Substitutions in a nanobody against a nitrogen starvation response protein

The target was the MSMEG_0570 family nitrogen starvation response protein from Cytophagales.

Target sequence: MPETYVHIQWPDGRDETIYSPSSVIRTYFEPGTELNLPDFEQRCATALQHASRRVRETYGYECTAAMAEKHRMAAAIQAIRRTHPGPDESTVRILTIH

Starting nanobody, numbered sequentially along the chain: QVQLVESGGSLVQPGGSLRLSCAASGRTISDLVIGWFRQAPGKEREFVAAIIVRFGITNYADSAKGRFTLSRDNTKNTVYLQMNSLKPDDTAVYYCAAAEEDIDDYSESEFKYWGQGTQVTVSS

Predicted starting complex, target first:
């Protein structure tokens, strides 16, 4: 299945796009929902790991783009944790999935 | 091959609660997506909620958010749908369905295995 993009809004109001090389990420998020930061963290990491496995199982090579995106998102989450008051109760809004 | 049997459907008053069960056999649920769909008379069957069992990750339709909660018991090979604050609009036959983890969305067509349904009626 084709590449998928998940558009989100961070707790500080910035918009961002998560890239996935596999559409399996669609089952981890629902447009119009808000997730607290720990729930978003689990879903995001799990979804990108799943996308990487899907590419490996389908094409026989390790997908570095999915794992790079997983690391990028982990860093972004840590940045929110350092700067946002009450970060674990703050929310990430899922805007659209294309 | 997976067989699914729903149970727990009943008549309940508005504002009441009900827990539905989806017992699976043939395969462990641990590598499946288990979904609940419902169909009211004269309407198309609609998505209610799903759980990616391996990780416990849940998604809910707008009509279910905040009122319904999925859970799993891997030792009983069973998924539960806890339904609270029930409304007459929740009246429907509720179906349990199973899919492989490599689905693209929660449309009916992604789910290969279906139970027979259990009736939920919310009426005063």

Every structure and outcome described here was a computational prediction about the interface, and none was measured.

1. The first mutant, p.Ile52Gly, ranked far lower than the starting design. In the binder's CDR2, Ile52 had packed against the target's helical residues Thr27 and Tyr28. Glycine has no side chain to fill that space, which may explain why no reliable complex was predicted.

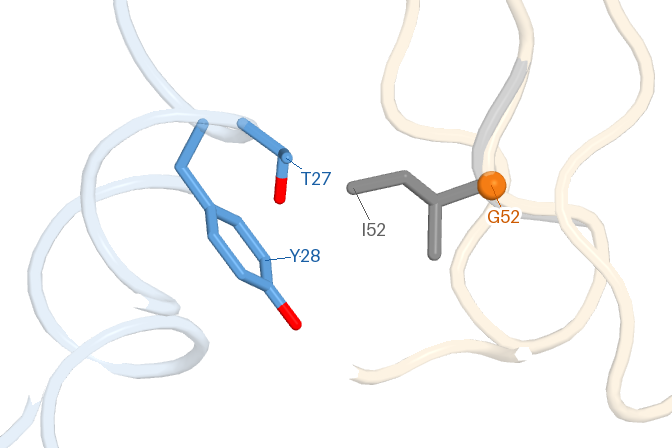
Substitution p.Ile52Gly is overlaid on the earlier pose near Thr27 and Tyr28, with the old side chain gray, the new residue orange and target residues blue. Only one of the repeated predictions is pictured each time, with dashes for its possible hydrogen bonds; the text counts only contacts that most of the models share.

2. In CDR3, p.Asp104Leu gave a much poorer predicted binder. The aspartate had rested against target Met1 and hydrogen-bonded to Ser23. Leucine's side chain cannot make that bond, and the mutant's placement became uncertain, suggesting a need for polarity here.

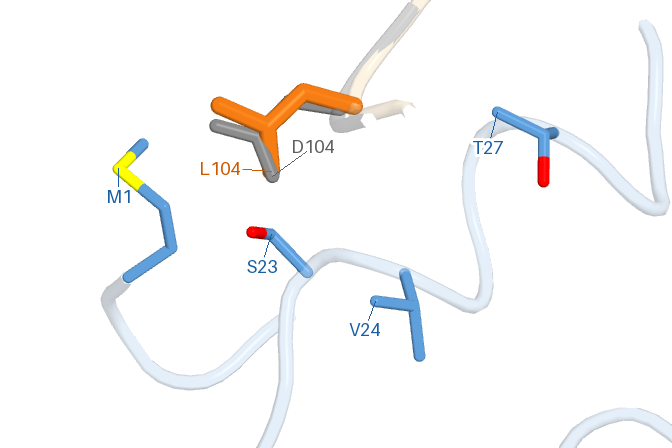
Substitution p.Asp104Leu is overlaid on the earlier pose beside target Met1, Ser23, Val24 and Thr27.

3. Next door, p.Ile103Leu left the ranking essentially unchanged. Both isomers packed against target Thr27, so this contact seemed indifferent to where the side chain branched. The starting design remained the running best.

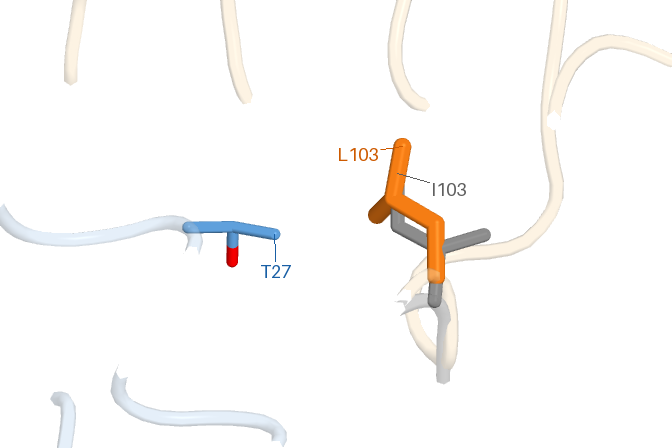
Substitution p.Ile103Leu is shown beside target Thr27.

4. The calculation strongly disfavored p.Asn59Asp. This CDR2 asparagine had hydrogen-bonded to target Arg43 and the backbone of Thr27, whereas the mutant found no dependable pose. Aspartate might seem suited to an arginine neighbor, but it lacks the amide donor that the backbone bond probably required.

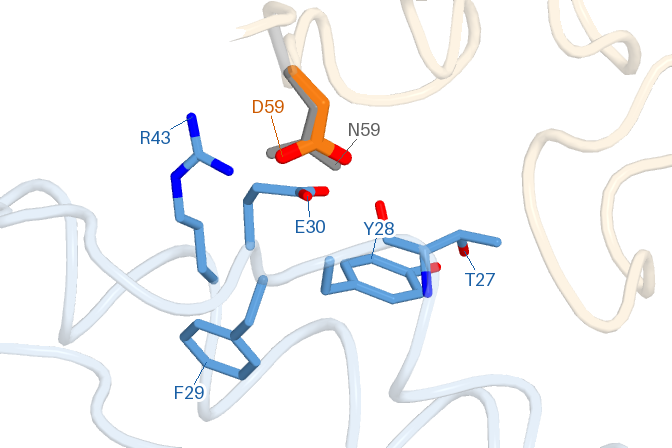
Substitution p.Asn59Asp is overlaid on the earlier pose near target Thr27, Tyr28 and Arg43.

5. Mutant p.Ile52Thr ranked far worse. Threonine kept isoleucine's branching but offered a smaller, more polar surface to target Thr27 and Tyr28. The model could not place this binder with confidence, plausibly because hydrophobic packing was lost.

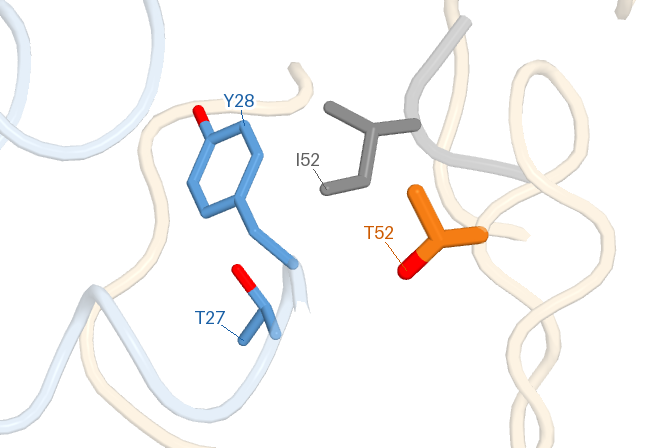
Substitution p.Ile52Thr is shown with target Thr27 and Tyr28.

6. With p.Tyr106Trp, the design ranked much lower. The CDR3 tyrosine had both leaned on target Thr27 and hydrogen-bonded to its backbone. Tryptophan is bulkier and lacks the hydroxyl, and either difference might account for the absence of a trustworthy pose.

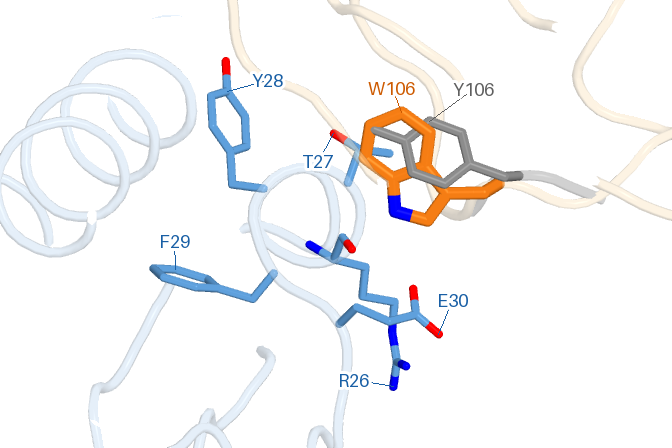
Substitution p.Tyr106Trp is overlaid on the earlier pose near target Arg26, Thr27 and Tyr28.

7. Substitution p.Asp105Leu also produced a far poorer predicted binder. Asp105 had only grazed target Thr27, so its contacts did not explain why the predicted complex became unreliable. Perhaps it helped to shape CDR3.

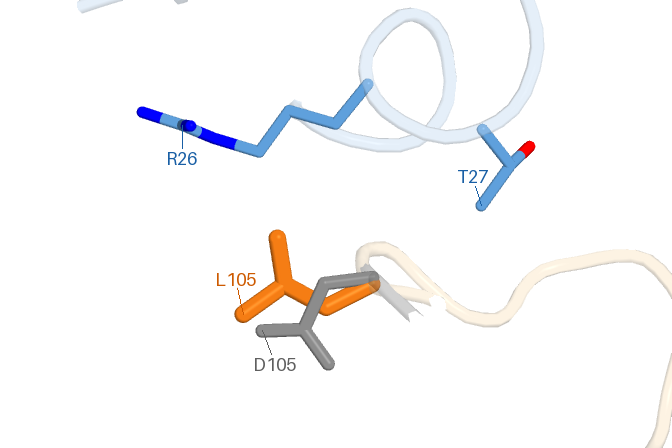
Substitution p.Asp105Leu is overlaid on the earlier pose beside target Arg26 and Thr27.

8. Mutant p.Ile52Trp was heavily disfavored by the calculation. Isoleucine's packing on target Thr27 and Tyr28 gave way to an unresolved binding mode. Since smaller residues had also ranked lower, this position appeared to need a hydrophobic group of just the right size.

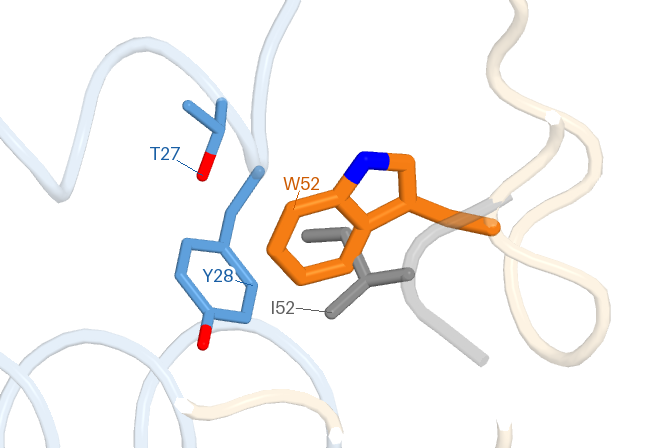
Substitution p.Ile52Trp is shown with target Thr27 and Tyr28.

9. The double mutant p.Arg54Lys + p.Ile57Leu ranked higher and became the running best. At binder position 54, neither arginine nor lysine made a lasting target contact. Leu57 packed on target Tyr28 and Arg43, as isoleucine had, while binder Phe55 gained packing against Arg43. CDR2 may have settled more snugly, but neither substitution could be credited alone.

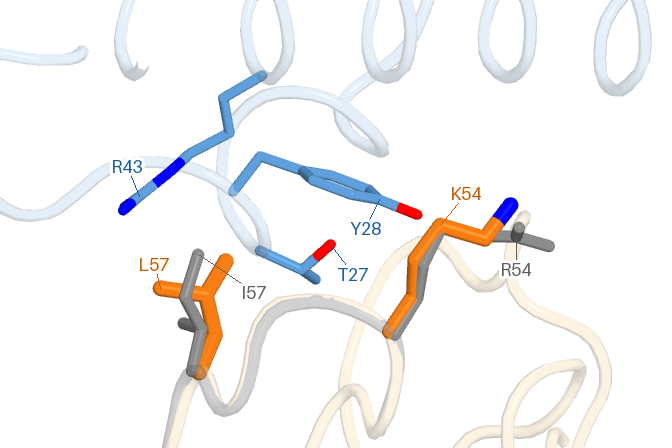
For p.Arg54Lys + p.Ile57Leu, the old binder is overlaid on the new pose near target Thr27, Tyr28 and Arg43.

10. On this new background, p.Ile52Thr ranked below the running best. This time a pose was predicted, in which threonine merely brushed target Thr27 and no longer packed on Tyr28. Binder Asp104 gained a backbone hydrogen bond to target Ser23, but apparently that did not compensate.

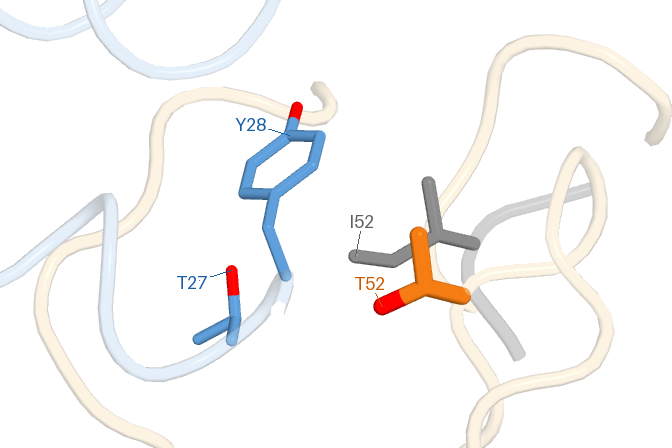
Substitution p.Ile52Thr is shown on the new background with target Thr27 and Tyr28.

11. The pair p.Ile52Arg + p.Leu57Lys ranked far worse, with no credible pose. Both original side chains had packed against target Tyr28, with Ile52 also touching Thr27 and Leu57 touching Arg43. Placing positive charges in this patch, near an arginine, was probably costly, although their separate effects were unknown.

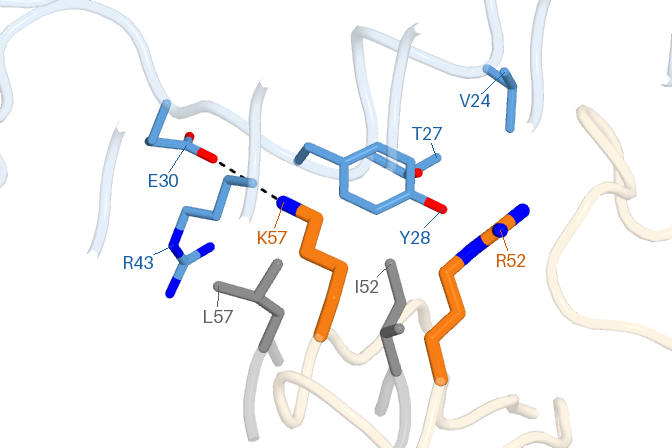
Substitutions p.Ile52Arg + p.Leu57Lys are shown near target Thr27, Tyr28 and Arg43.

12. The calculation favored p.Asp102Gly, which was carried forward. In the previous running best, this CDR3 aspartate had packed on target His50 and formed a salt bridge with Arg53, but it also sat near the negatively charged Glu57. Glycine only lightly touched target Val24, Tyr28, His50 and Arg54, and binder Glu101 lost a backbone hydrogen bond to Tyr28. Relief of charge repulsion, or extra freedom in the loop, may have outweighed those losses.

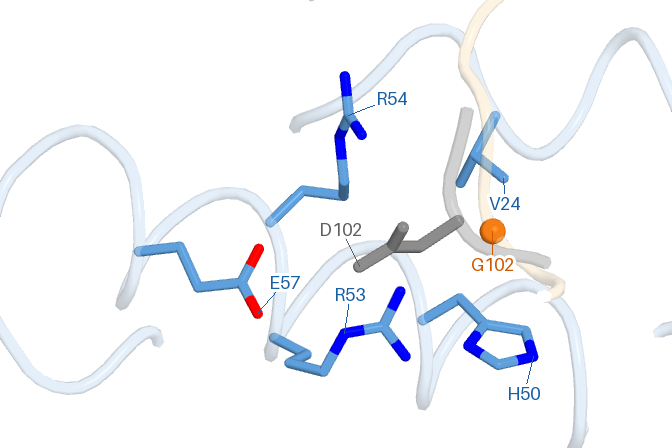
Substitution p.Asp102Gly is shown among target Val24, His50, Arg53, Arg54 and Glu57.

13. Adding p.Asp104Glu gave a better predicted binder and a new running best. By now, Asp104 had been hydrogen-bonding to target Ser22 and the Val24 backbone while forming a salt bridge with target Arg54. Glutamate gave up those hydrogen bonds, kept the bridge, and packed against Met1, Val24 and Arg54. Its extra methylene seemed to add useful contact without sacrificing the charge.

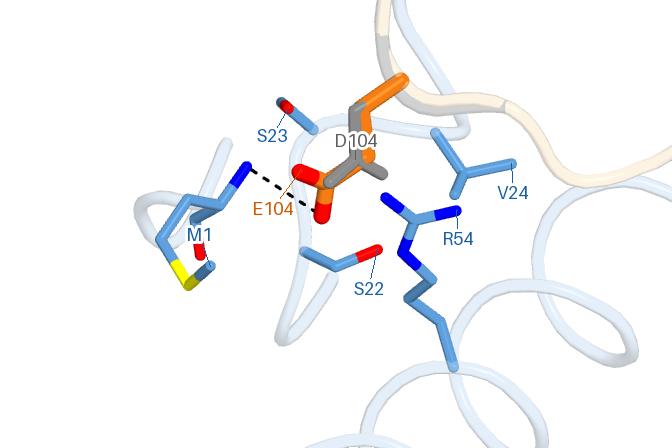
Substitution p.Asp104Glu is shown with target Met1, Ser22, Val24 and Arg54.

14. Mutant p.Glu101Leu ranked about level with the running best and was not kept. The CDR3 glutamate had hydrogen-bonded to target Tyr28 and packed on His50. Leucine preserved the packing and bonded to Tyr28 through its own backbone, so the acidic group appeared dispensable.

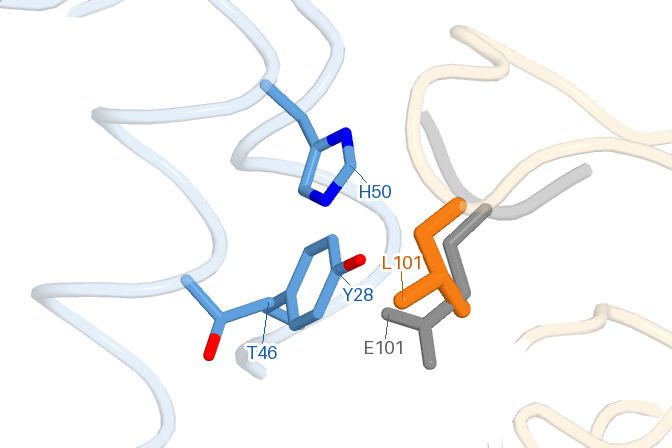
Substitution p.Glu101Leu is shown near target Tyr28, Thr46 and His50.

15. Substitution p.Leu57Tyr ranked far lower. Tyrosine still packed on target Tyr28 and Arg43, and binder Lys65 even gained a salt bridge with target Glu30, but binder Glu101 lost its hydrogen bond to Tyr28. The larger ring may have shifted the fit, though these contacts hardly explained so large a drop.

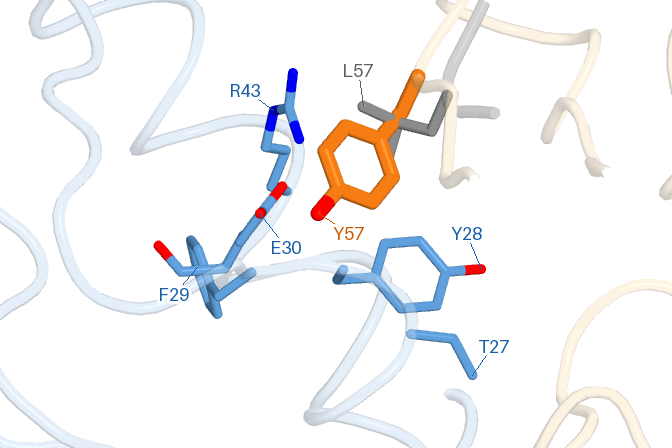
Substitution p.Leu57Tyr is shown near target Tyr28, Glu30 and Arg43.

16. Elsewhere in CDR2, p.Phe55Gly was strongly disfavored. The phenylalanine had lain across target Tyr28, Gln42, Arg43 and Thr46, while glycine made no persistent contact. The ring had probably served as a major anchor on this helical surface.

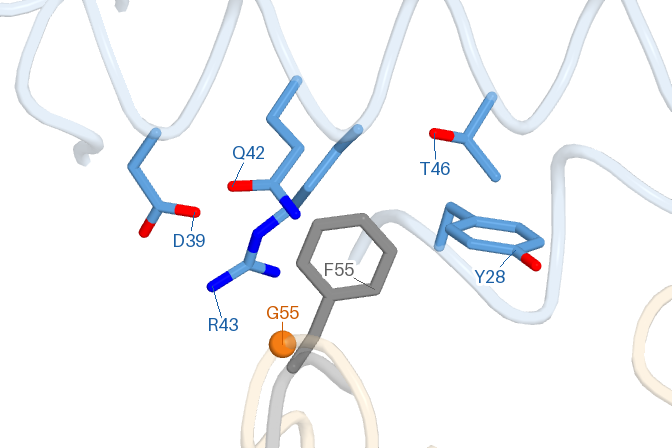
Substitution p.Phe55Gly is shown with target Tyr28, Gln42, Arg43 and Thr46.

17. At the same position, p.Phe55Val made a much poorer predicted binder too. Of phenylalanine's target partners, valine reached only Gln42, and the hydrogen bond from binder Glu101 to target Tyr28 disappeared. Hydrophobicity seemed insufficient without the ring's breadth.

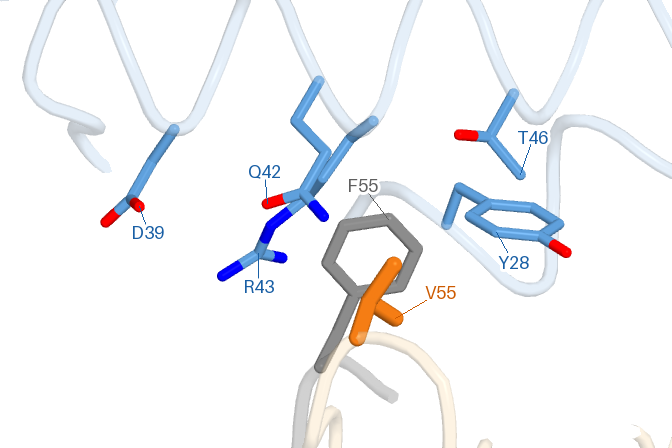
Substitution p.Phe55Val is shown with target Tyr28, Gln42, Arg43 and Thr46.

18. The CDR3 pair p.Glu104Thr + p.Glu110Thr ranked worse. Both glutamates had formed salt bridges with target Arg54. Thr104 still packed on Val24 and Arg54 but no longer reached Met1, and Thr110 made no consistent contact. Losing the bridges was the likely cost, though it could not be divided between the substitutions.

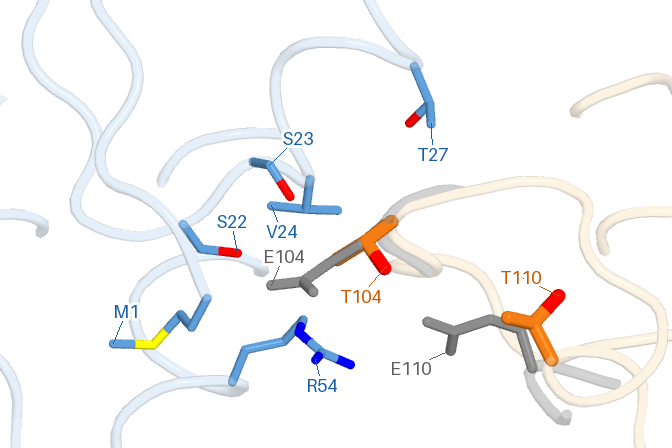
Substitutions p.Glu104Thr + p.Glu110Thr are shown near target Met1, Val24 and Arg54.

19. Introduced into the running best, p.Ile52Trp again ranked far lower. Isoleucine had still been packing on target Thr27 and Tyr28, and tryptophan again yielded no convincing pose. The changes elsewhere had apparently made no room for it.

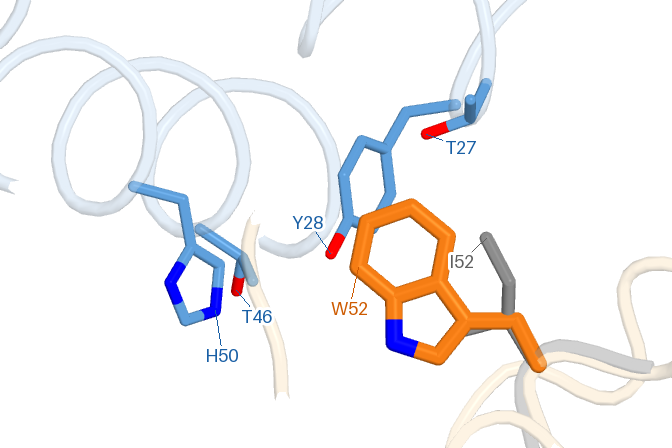
Substitution p.Ile52Trp is overlaid on the earlier pose near target Thr27, Tyr28, Thr46 and His50.

The best design overall was mutant 13, carrying p.Arg54Lys + p.Ile57Leu + p.Asp102Gly + p.Asp104Glu. It ranked far higher than the start, and its interface was predicted with confidence.

Final sequence: QVQLVESGGSLVQPGGSLRLSCAASGRTISDLVIGWFRQAPGKEREFVAAIIVKFGLTNYADSAKGRFTLSRDNTKNTVYLQMNSLKPDDTAVYYCAAAEEGIEDYSESEFKYWGQGTQVTVSS

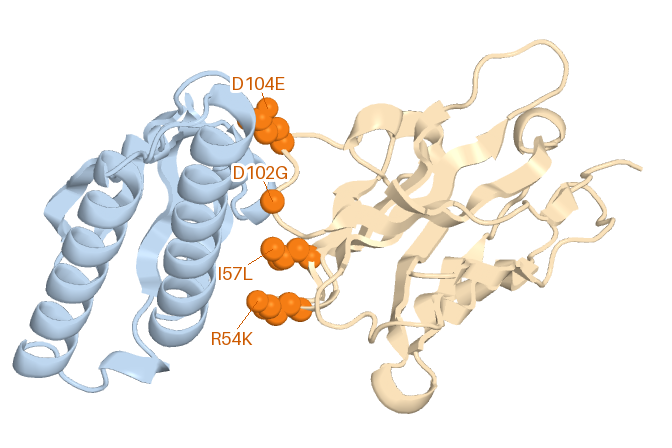
The final complex is shown with the target pale blue, the binder pale orange and the side chains that differ from the start as orange spheres.

So what did this target want from a binder? In CDR2, the predictions favored closely fitted hydrophobic side chains: Ile52 on target Thr27 and Tyr28, Leu57 on Tyr28 and Arg43, and the broad ring of Phe55 across Tyr28, Gln42, Arg43 and Thr46.

In CDR3, they favored acidic residues around target Arg54, with Glu104 and Glu110 forming salt bridges and Glu104 also packing on Met1 and Val24. Glycine was preferred to aspartate at binder position 102, near target Glu57, and in the final model its backbone hydrogen-bonded to target Arg54. Binder Tyr106 packed on target Thr27, while positions 101 and 103 each tolerated leucine.

The predictions argued against shrinking or enlarging binder Ile52, trimming Phe55, putting tyrosine at 57, or making 52 and 57 positively charged together. They also disfavored removing the acids at 104 and 110 together and, on the starting background, aspartate at 59, leucine at 104 or 105, and tryptophan at 106.